Mutating a minibinder against a Bacteroidota DUF5675 domain-containing protein

The target is a DUF5675 domain-containing protein from Bacteroidota, possibly a single domain of it.

Target sequence: MELELTRTVKTNTSTIGELKINGVFECFILEDRDRGLKQSMTISELTELKVRTRTAIPSGRYEIVISFSQRFQKMLPLLLNVPAFEGIRIHPGNTDADTEGCLLPGKNKAPDMVTNSRVAFKTLFEKIQVAMQREKLFITIS

Starting binder sequence: DIRRFYFYDDKRQRPIFEVIFRRLPGDPKKWLATLYRNGKKVASKETTSFDGAMKKFYKKYVKRQ

The two are predicted to dock like this:
Amino acid sequence: MELELTRTVKTNTSTIGELKINGVFECFILEDRDRGLKQSMTISELTELKVRTRTAIPSGRYEIVISFSQRFQKMLPLLLNVPAFEGIRIHPGNTDADTEGCLLPGKNKAPDMVTNSRVAFKTLFEKIQVAMQREKLFITIS
Amino acid sequence: DIRRFYFYDDKRQRPIFEVIFRRLPGDPKKWLATLYRNGKKVASKETTSFDGAMKKFYKKYVKRQ
């Protein structure tokens, strides 16, 4: 399964993108501010650009697994090998204050926020769970 | 029917434990959850809830790592 996140609306506060599953639109994704981080950068370069808790993860391709989150006390998607970041997950939330680099799904978008995040997440997570029985999952962020 | 979940070390970005859920014969709502570390069984538990079993394994076996 290939998830494709295209960052489309970028502000000084947040980033809103469009998530597609195998080329078909699924939902919007809210992230922190895109500061131009790229997966190909060194840890030193990433650290110089990163503002702690207020920076979107580097653009690039990441594997997704489902793992137990101690913070949320439940299974959530986890992005693997995100350079300079730890614990980057897809989880419900409506604003950048909820994210710390994570990916927040929503059914609709508004300035610096997404809406109906719990509904969008439930639908997305069910699709991820089914696909992971058969194949590896990747997300490409651009 | 099988489900696989992980306890993942977010700091080291590698799996620490694997939990395999297998549906129990005779009850479609019940699962046997088995916790593995490095391919070795650590514990098992019957459950009707994936998150519930994962919480209990976390508290008993994983948090104390």
């Amino acid at each position: 399964m290939e998830l494709e996140l295209t960052r489309t609306v970028k502000t000084n506060t947040s980033t809103i993108g469009e998530l597609k599953i195998n080329g078909v639109f699924e939902c919007f994704i809210l992230e922190d501010r895109d500061r131009g981080l790229k997966q190909s950068m060194t840890i030193s370069e990433l650290t110089e650009l990163k503002v702690r808790t207020r920076t979107a993860i580097p653009s690039g391709r990441y594997e997704i697994v489902i793992s137990f989150s101690q913070r949320f006390q439940k299974m959530l998607p986890l992005l693997l090998n995100v350079p300079a970041f730890e614990g980057i997950r897809i989880h419900p939330g409506n604003t950048d204050a909820d994210t710390e680099g994570c990916l927040l799904p929503g059914k609709n978008k508004a300035p610096d926020m997404v809406t109906n995040s719990r509904v969008a997440f439930k639908t997305l997570f069910e699709k991820i769970q089914v696909a992971m029985q058969r194949e590896k999952l990747f997300i490409t962020i651009s | 029917d099988i489900r696989r979940f992980y306890f993942y070390d977010d700091k080291r970005q590698r799996p620490i434990f694997e939990v395999i859920f297998r549906r129990l014969p005779g009850d479609p709502k019940k699962w046997l959850a088995t916790l593995y570390r490095n391919g070795k069984k650590v514990a098992s538990k019957e459950t009707t809830s994936f998150d519930g079993a994962m919480k209990k394994f976390y508290k008993k076996y994983v948090k104390r790592q």

All structures and outcomes described here are computed predictions, not laboratory measurements.

The first design combines p.Pro15Phe and p.Lys55Arg, and its predicted affinity is much higher than that of the start. Binder Pro15, in the second strand, has no lasting target contact, whereas phenylalanine rests against target Val65 and Leu80. In the binder's helix, Lys55 lies against target Phe68 and Gln73; arginine keeps the Phe68 contact and hydrogen bonds to the Gln73 backbone. Binder Gln13 loses its hydrogen bond to the backbone of target Asn81. Covering hydrophobic surface and removing a proline from a strand could both help, but this design cannot separate the two mutations. Both carry forward into the reference, the best design so far, on which each new design is built and against which it is judged.

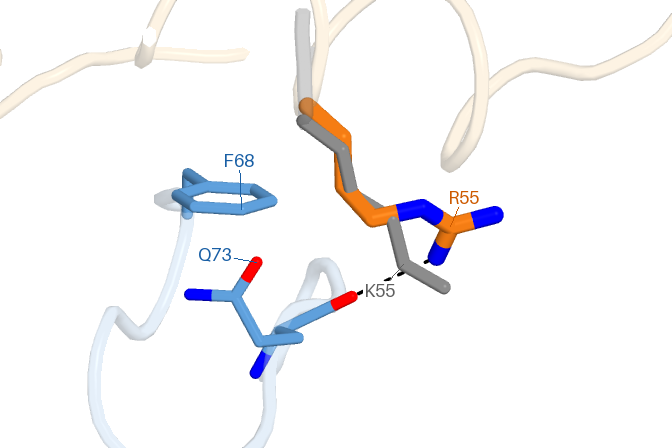
Close-up of p.Lys55Arg, with the old side chain in gray, the new one in orange, and target Phe68 and Gln73 in blue. The close-ups each come from a single predicted structure, whose polar contacts are dashed; the discussion ignores those that don't recur across predictions.

With p.Arg4Glu and p.Phe50Met, predicted affinity is much lower. Binder Arg4, in the first strand, grazes target Ile66 and Met132, while glutamate holds no contact. In the helix, Phe50 brushes target Met75 and Gln129, and methionine reaches only Met75. Such faint contacts hardly explain the drop, though the charge reversal may contribute.

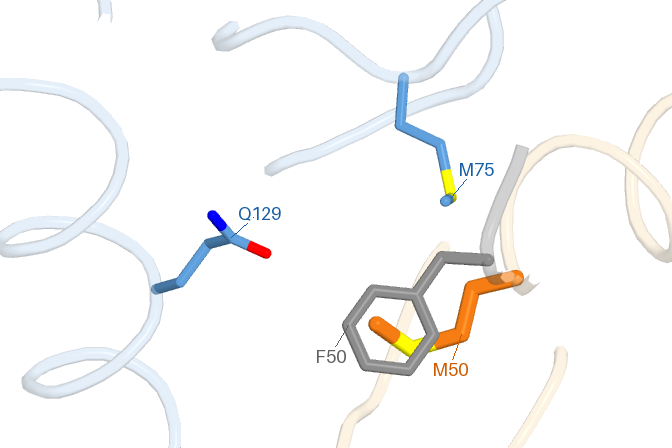
Binder p.Phe50Met beside target Met75 and Gln129.

The pair p.Tyr6Trp and p.Asp10Tyr is far inferior by the score. Binder Tyr6 sits against target Val65 and Ser67, and its backbone hydrogen bonds to those of Ile66 and Phe68, pairing the binder's first strand with a target strand. Tryptophan retains only the Phe68 bond. Binder loop residue Asp10 touches target Gly87, and tyrosine adds contact with Glu86 and a hydrogen bond to Arg89. The bulkier indole may disturb the strand pairing more than the loop can compensate.

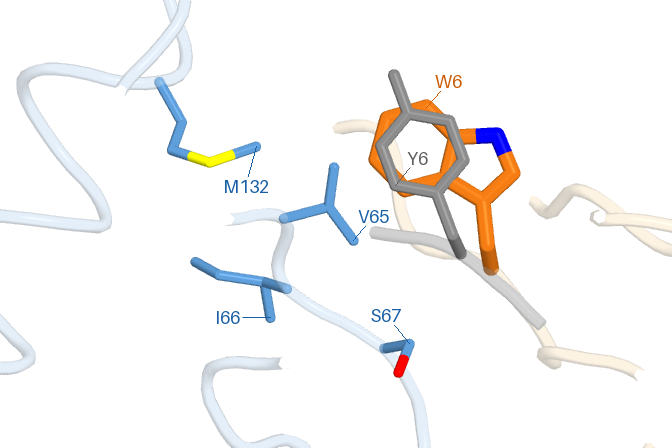
Binder p.Tyr6Trp with target Val65, Ile66, Ser67 and Met132.

Combining p.Arg3His with p.Tyr6Thr gives a poorer predicted binder. Binder Arg3 skims target Gln129 and Gln133, and histidine skims only the latter. Threonine, which suits strands, preserves the pairing and adds a hydrogen bond to the backbone of target Ile66. It no longer covers target Val65 and Ser67, however, which suggests that the tyrosine ring contributes something of its own.

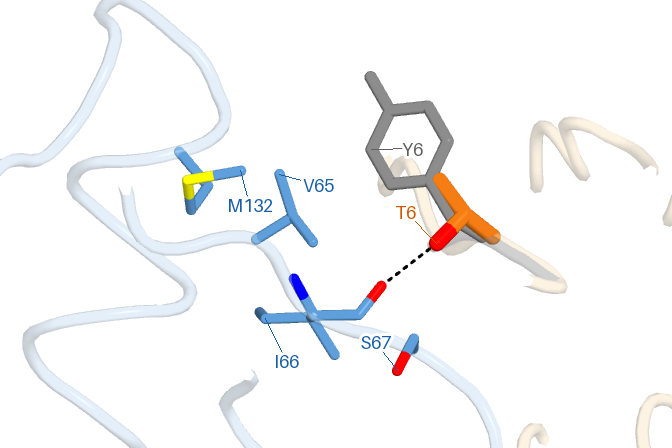
Binder p.Tyr6Thr with target Val65, Ile66, Ser67 and Met132.

The predicted effect of p.Phe5Ile with p.Tyr8Val, both in the first strand, is strongly negative. Isoleucine keeps the contacts of binder Phe5 with target Ile66 and Met75 and adds Ser67. Binder Tyr8 spans target Leu78 and Leu80, but valine reaches only Leu78. Elsewhere, binder Lys11 meets target Glu86 and binder Gln13 regains its bond to target Asn81, while binder Tyr6 leaves target Ser67. The smaller side chains probably cover this hydrophobic surface less well than the rings.

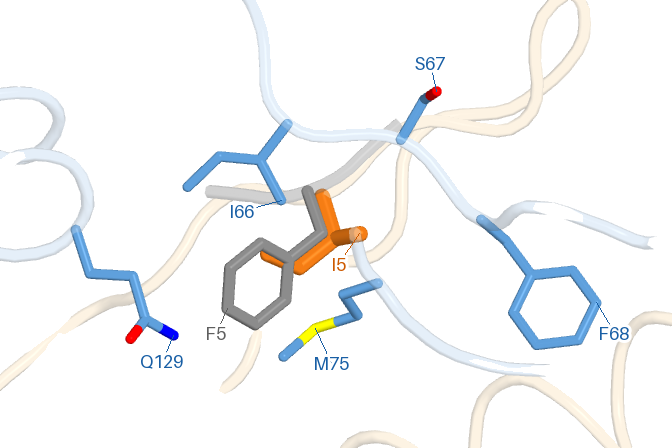
Binder p.Phe5Ile among target Ile66, Ser67, Phe68, Met75 and Gln129.

Next come p.Phe7Leu and p.Asp51Met, and predicted affinity is far lower. In the reference, binder Phe7 leans on target Phe68, while Asp51 in the binder's helix contacts target Lys74 and hydrogen bonds to the Met75 backbone. The mutant cannot be placed reliably, so its contacts are unknown. Losing either an aromatic partner for Phe68 or a good hydrogen bond acceptor could be responsible.

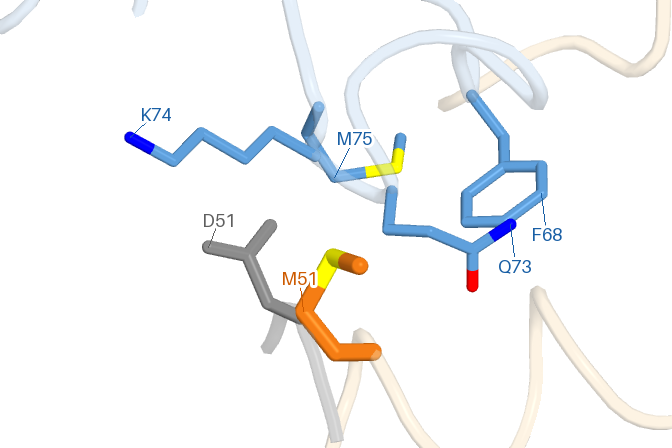
Binder p.Asp51Met near target Phe68, Gln73, Lys74 and Met75.

A design with p.Asp1His and p.Tyr6Glu is a much poorer predicted binder. The binder's terminal Asp1 only grazes target Gln133, whereas its Tyr6 is central to the strand pairing. No dependable bound arrangement emerges. Putting a charge where a ring covers target Val65 seems the likelier cause, though neither mutation is tested alone.

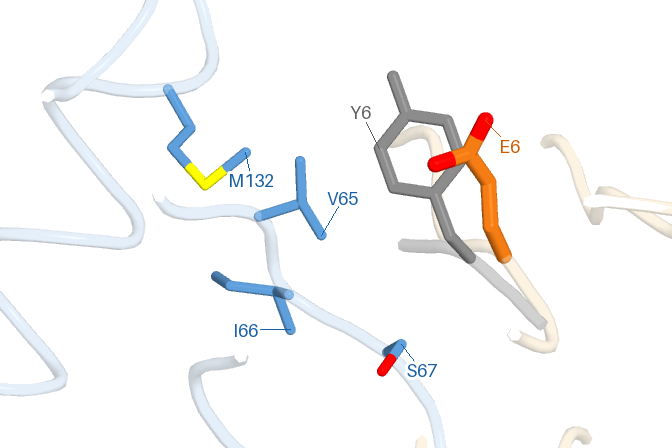
Binder p.Tyr6Glu with target Val65, Ile66, Ser67 and Met132.

Together, p.Arg3Lys and p.Asp10Glu have a large negative predicted effect. Lysine keeps the faint contact with target Gln133 but not that with Gln129. Glutamate hydrogen bonds to the backbone of target Gly87 and presses against Glu86, another acid. Binder Tyr6 also loses its contacts with target Val65 and Ser67 and its backbone bond to Ile66. Even charge-preserving mutations, it appears, can unsettle the paired strand.

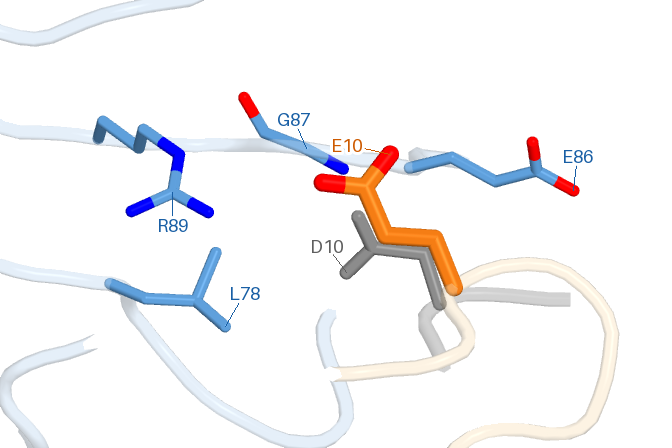
Binder p.Asp10Glu with target Leu78, Glu86, Gly87 and Arg89.

Introducing p.Tyr8Phe and p.Met54Leu leaves the design far inferior by the score. In the reference, binder Tyr8 covers target Leu78 and Leu80, and Met54 extends from the binder's helix to target Phe68 and Met75. The mutant's placement is too uncertain to interpret. The missing hydroxyl may matter, or branched leucine may fit less well than flexible methionine.

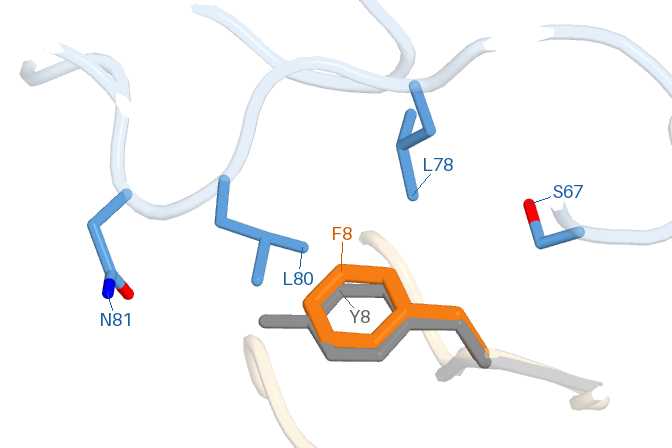
Binder p.Tyr8Phe beside target Ser67, Leu78, Leu80 and Asn81.

For p.Asp10Leu with p.Gln13Asn, predicted affinity is much lower. Leucine touches target Gly87 just as aspartate does. In the binder's second strand, asparagine turns a glancing contact with target Asn81 into a hydrogen bond. These contacts do not account for the loss; perhaps aspartate helps shape the binder's loop.

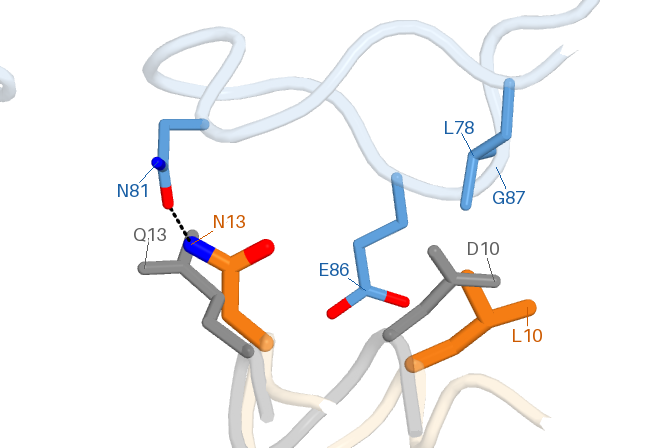
Binder p.Asp10Leu and p.Gln13Asn with target Leu78, Asn81, Glu86 and Gly87.

Pairing p.Asp1Ile with p.Asp10Glu yields a far poorer predicted binder. The binder's first residue still only brushes target Gln133. Glutamate keeps the contact with target Gly87, reaches Leu78 and forms a salt bridge with Arg89. That looks favorable and leaves the result unexplained, a reminder that added contacts need not improve a design.

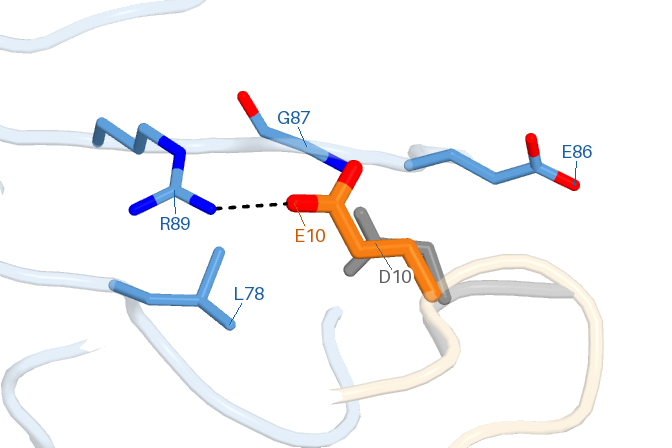
Target Leu78, Glu86, Gly87 and Arg89 around binder p.Asp10Glu.

When p.Phe5Met accompanies p.Asp10Glu, the predicted effect is strongly negative. Methionine holds target Met75 but gives up Ile66, and binder Tyr8 loses target Leu80. The glutamate now lies near the like charge of target Glu86. Thinner hydrophobic packing and repulsion may both play a part here, although repulsion is not evident in every design with this glutamate.

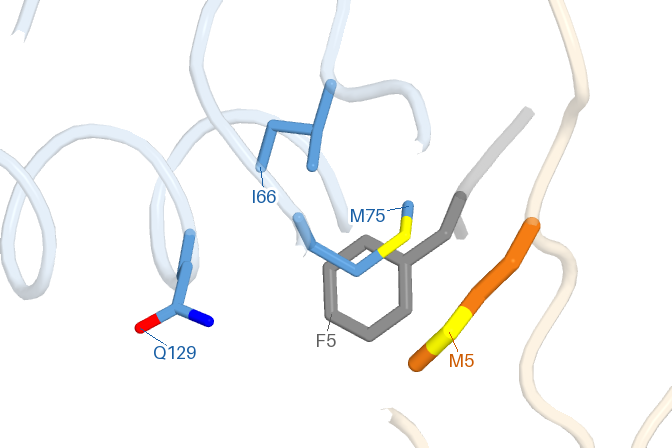
Binder p.Phe5Met near target Ile66, Met75 and Gln129.

With p.Ala43Ser and p.Arg55Lys, predicted affinity is essentially unchanged, and the reference stays. Binder position 43, in the fourth strand, makes no persistent target contact as either residue. Lysine gives up the hydrogen bond to the backbone of target Gln73 but lies against Gln73 and Phe68. Unless the serine masks a loss, that bond matters little, which points to binder Phe15 as the main source of the first design's gain.

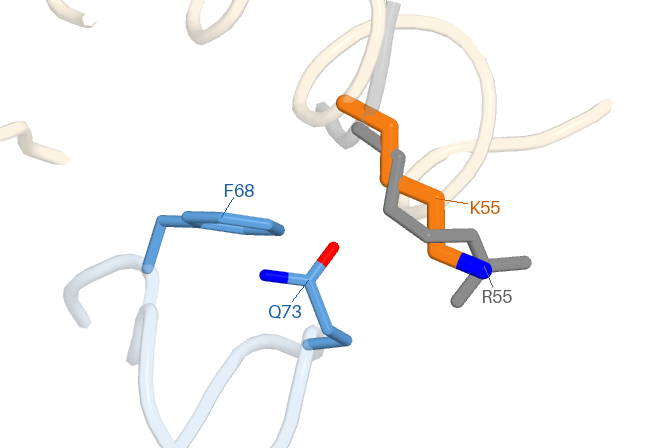
Binder p.Arg55Lys beside target Phe68 and Gln73.

The combination of p.Lys11Asp and p.Arg55Lys is far inferior by the score. In the reference, binder loop residue Lys11 lightly touches target Glu86, and binder Arg55 engages target Phe68 and Gln73. The mutant has no trustworthy modelled position. Since lysine at 55 is tolerated in the previous design, suspicion falls on the new aspartate, which may repel target Glu86.

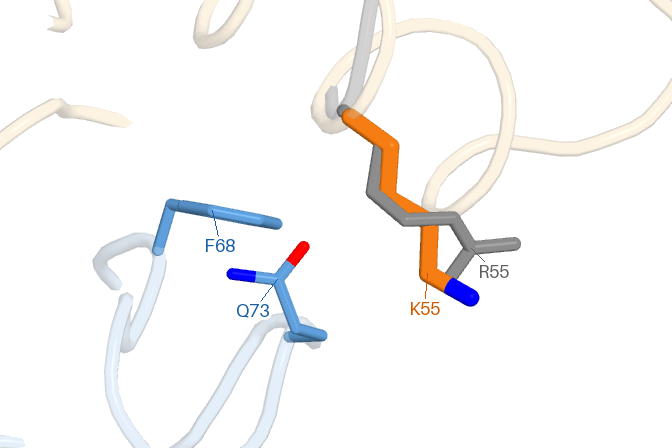
Target Phe68 and Gln73 with binder p.Arg55Lys.

Making p.Asp10Tyr and p.Arg55Tyr produces a much poorer predicted binder. Binder Tyr10 spreads over target Leu78, Glu86 and Gly87 and hydrogen bonds to Arg89. Binder Tyr55 contacts target Phe68 and Gln73 without arginine's hydrogen bond. Meanwhile binder Tyr6 loses target Val65, Ser67 and the backbone bond to Ile66, so the extra loop contacts may come at the strand's expense.

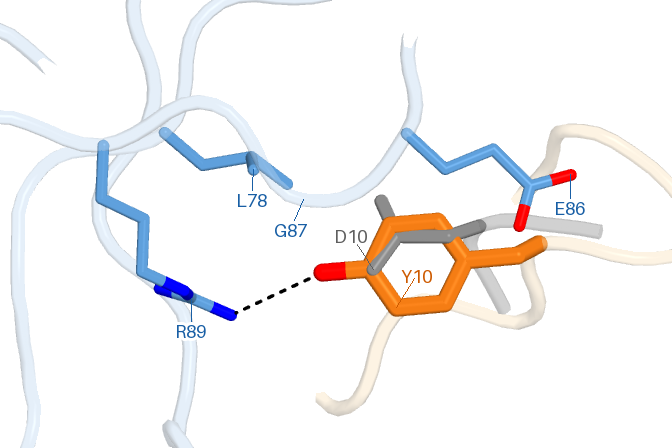
Binder p.Asp10Tyr among target Leu78, Glu86, Gly87 and Arg89.

With p.Ile16Leu and p.Phe50Leu, predicted affinity is higher, and this design becomes the reference. Binder position 16, in the second strand, has no stable target contact before or after, and Leu50 brushes target Met75 and Gln129 as phenylalanine does. The contact changes lie elsewhere: binder Arg3 gains a hydrogen bond to target Gln129, binder Asp51 settles against target Met75, and binder Tyr6 loses target Ser67. Repacking within the binder may seat it better, but neither mutation can be credited alone.

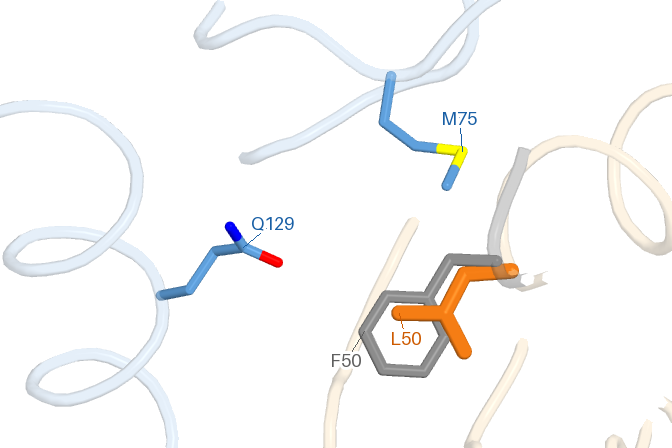
Binder p.Phe50Leu beside target Met75 and Gln129.

The best design overall carries p.Pro15Phe, p.Ile16Leu, p.Phe50Leu and p.Lys55Arg. Its predicted affinity is much higher than that of the start, and its interface is modelled with confidence.

Final binder sequence: DIRRFYFYDDKRQRFLFEVIFRRLPGDPKKWLATLYRNGKKVASKETTSLDGAMRKFYKKYVKRQ

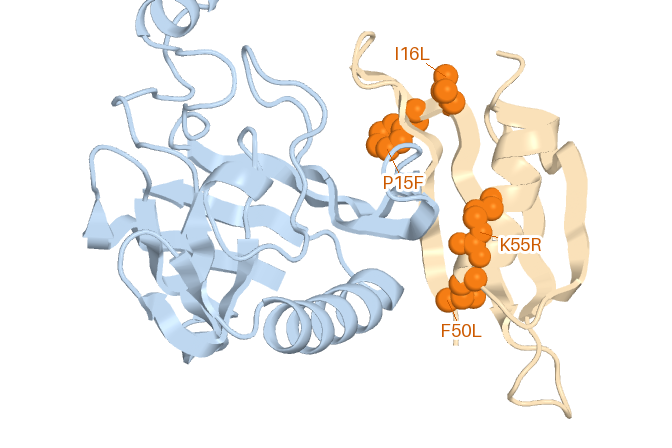
The whole final complex, with the target in pale blue, the binder in pale orange, and side chains that differ from the start as orange spheres.

For this target, the predictions favor a binder strand that pairs with the backbone of target Ile66 and Phe68 and covers the surrounding surface with aromatic rings. Binder Phe5 lies on target Ile66 and Met75, Tyr6 on target Val65, Phe7 on target Phe68, and Tyr8 on target Leu78 and Leu80, with binder Phe15 also covering target Val65. From the binder's helix, Met54, Tyr58 and arginine or lysine at 55 gather around target Phe68, while binder Asp51 bonds to the backbone of target Met75. Leucines at binder positions 16 and 50 are favored as a pair, and at the rim binder Asp1 and Arg3 hydrogen bond to target Gln133 and Gln129, respectively.

The predictions argue against shrinking the first strand's aromatics, putting tryptophan at binder position 6, or placing an acid at position 11 near target Glu86. They also favor keeping binder Asp10, since every design replacing it fares much worse, even when it gains contacts. Because all mutations come in pairs, these preferences for individual positions remain inferences.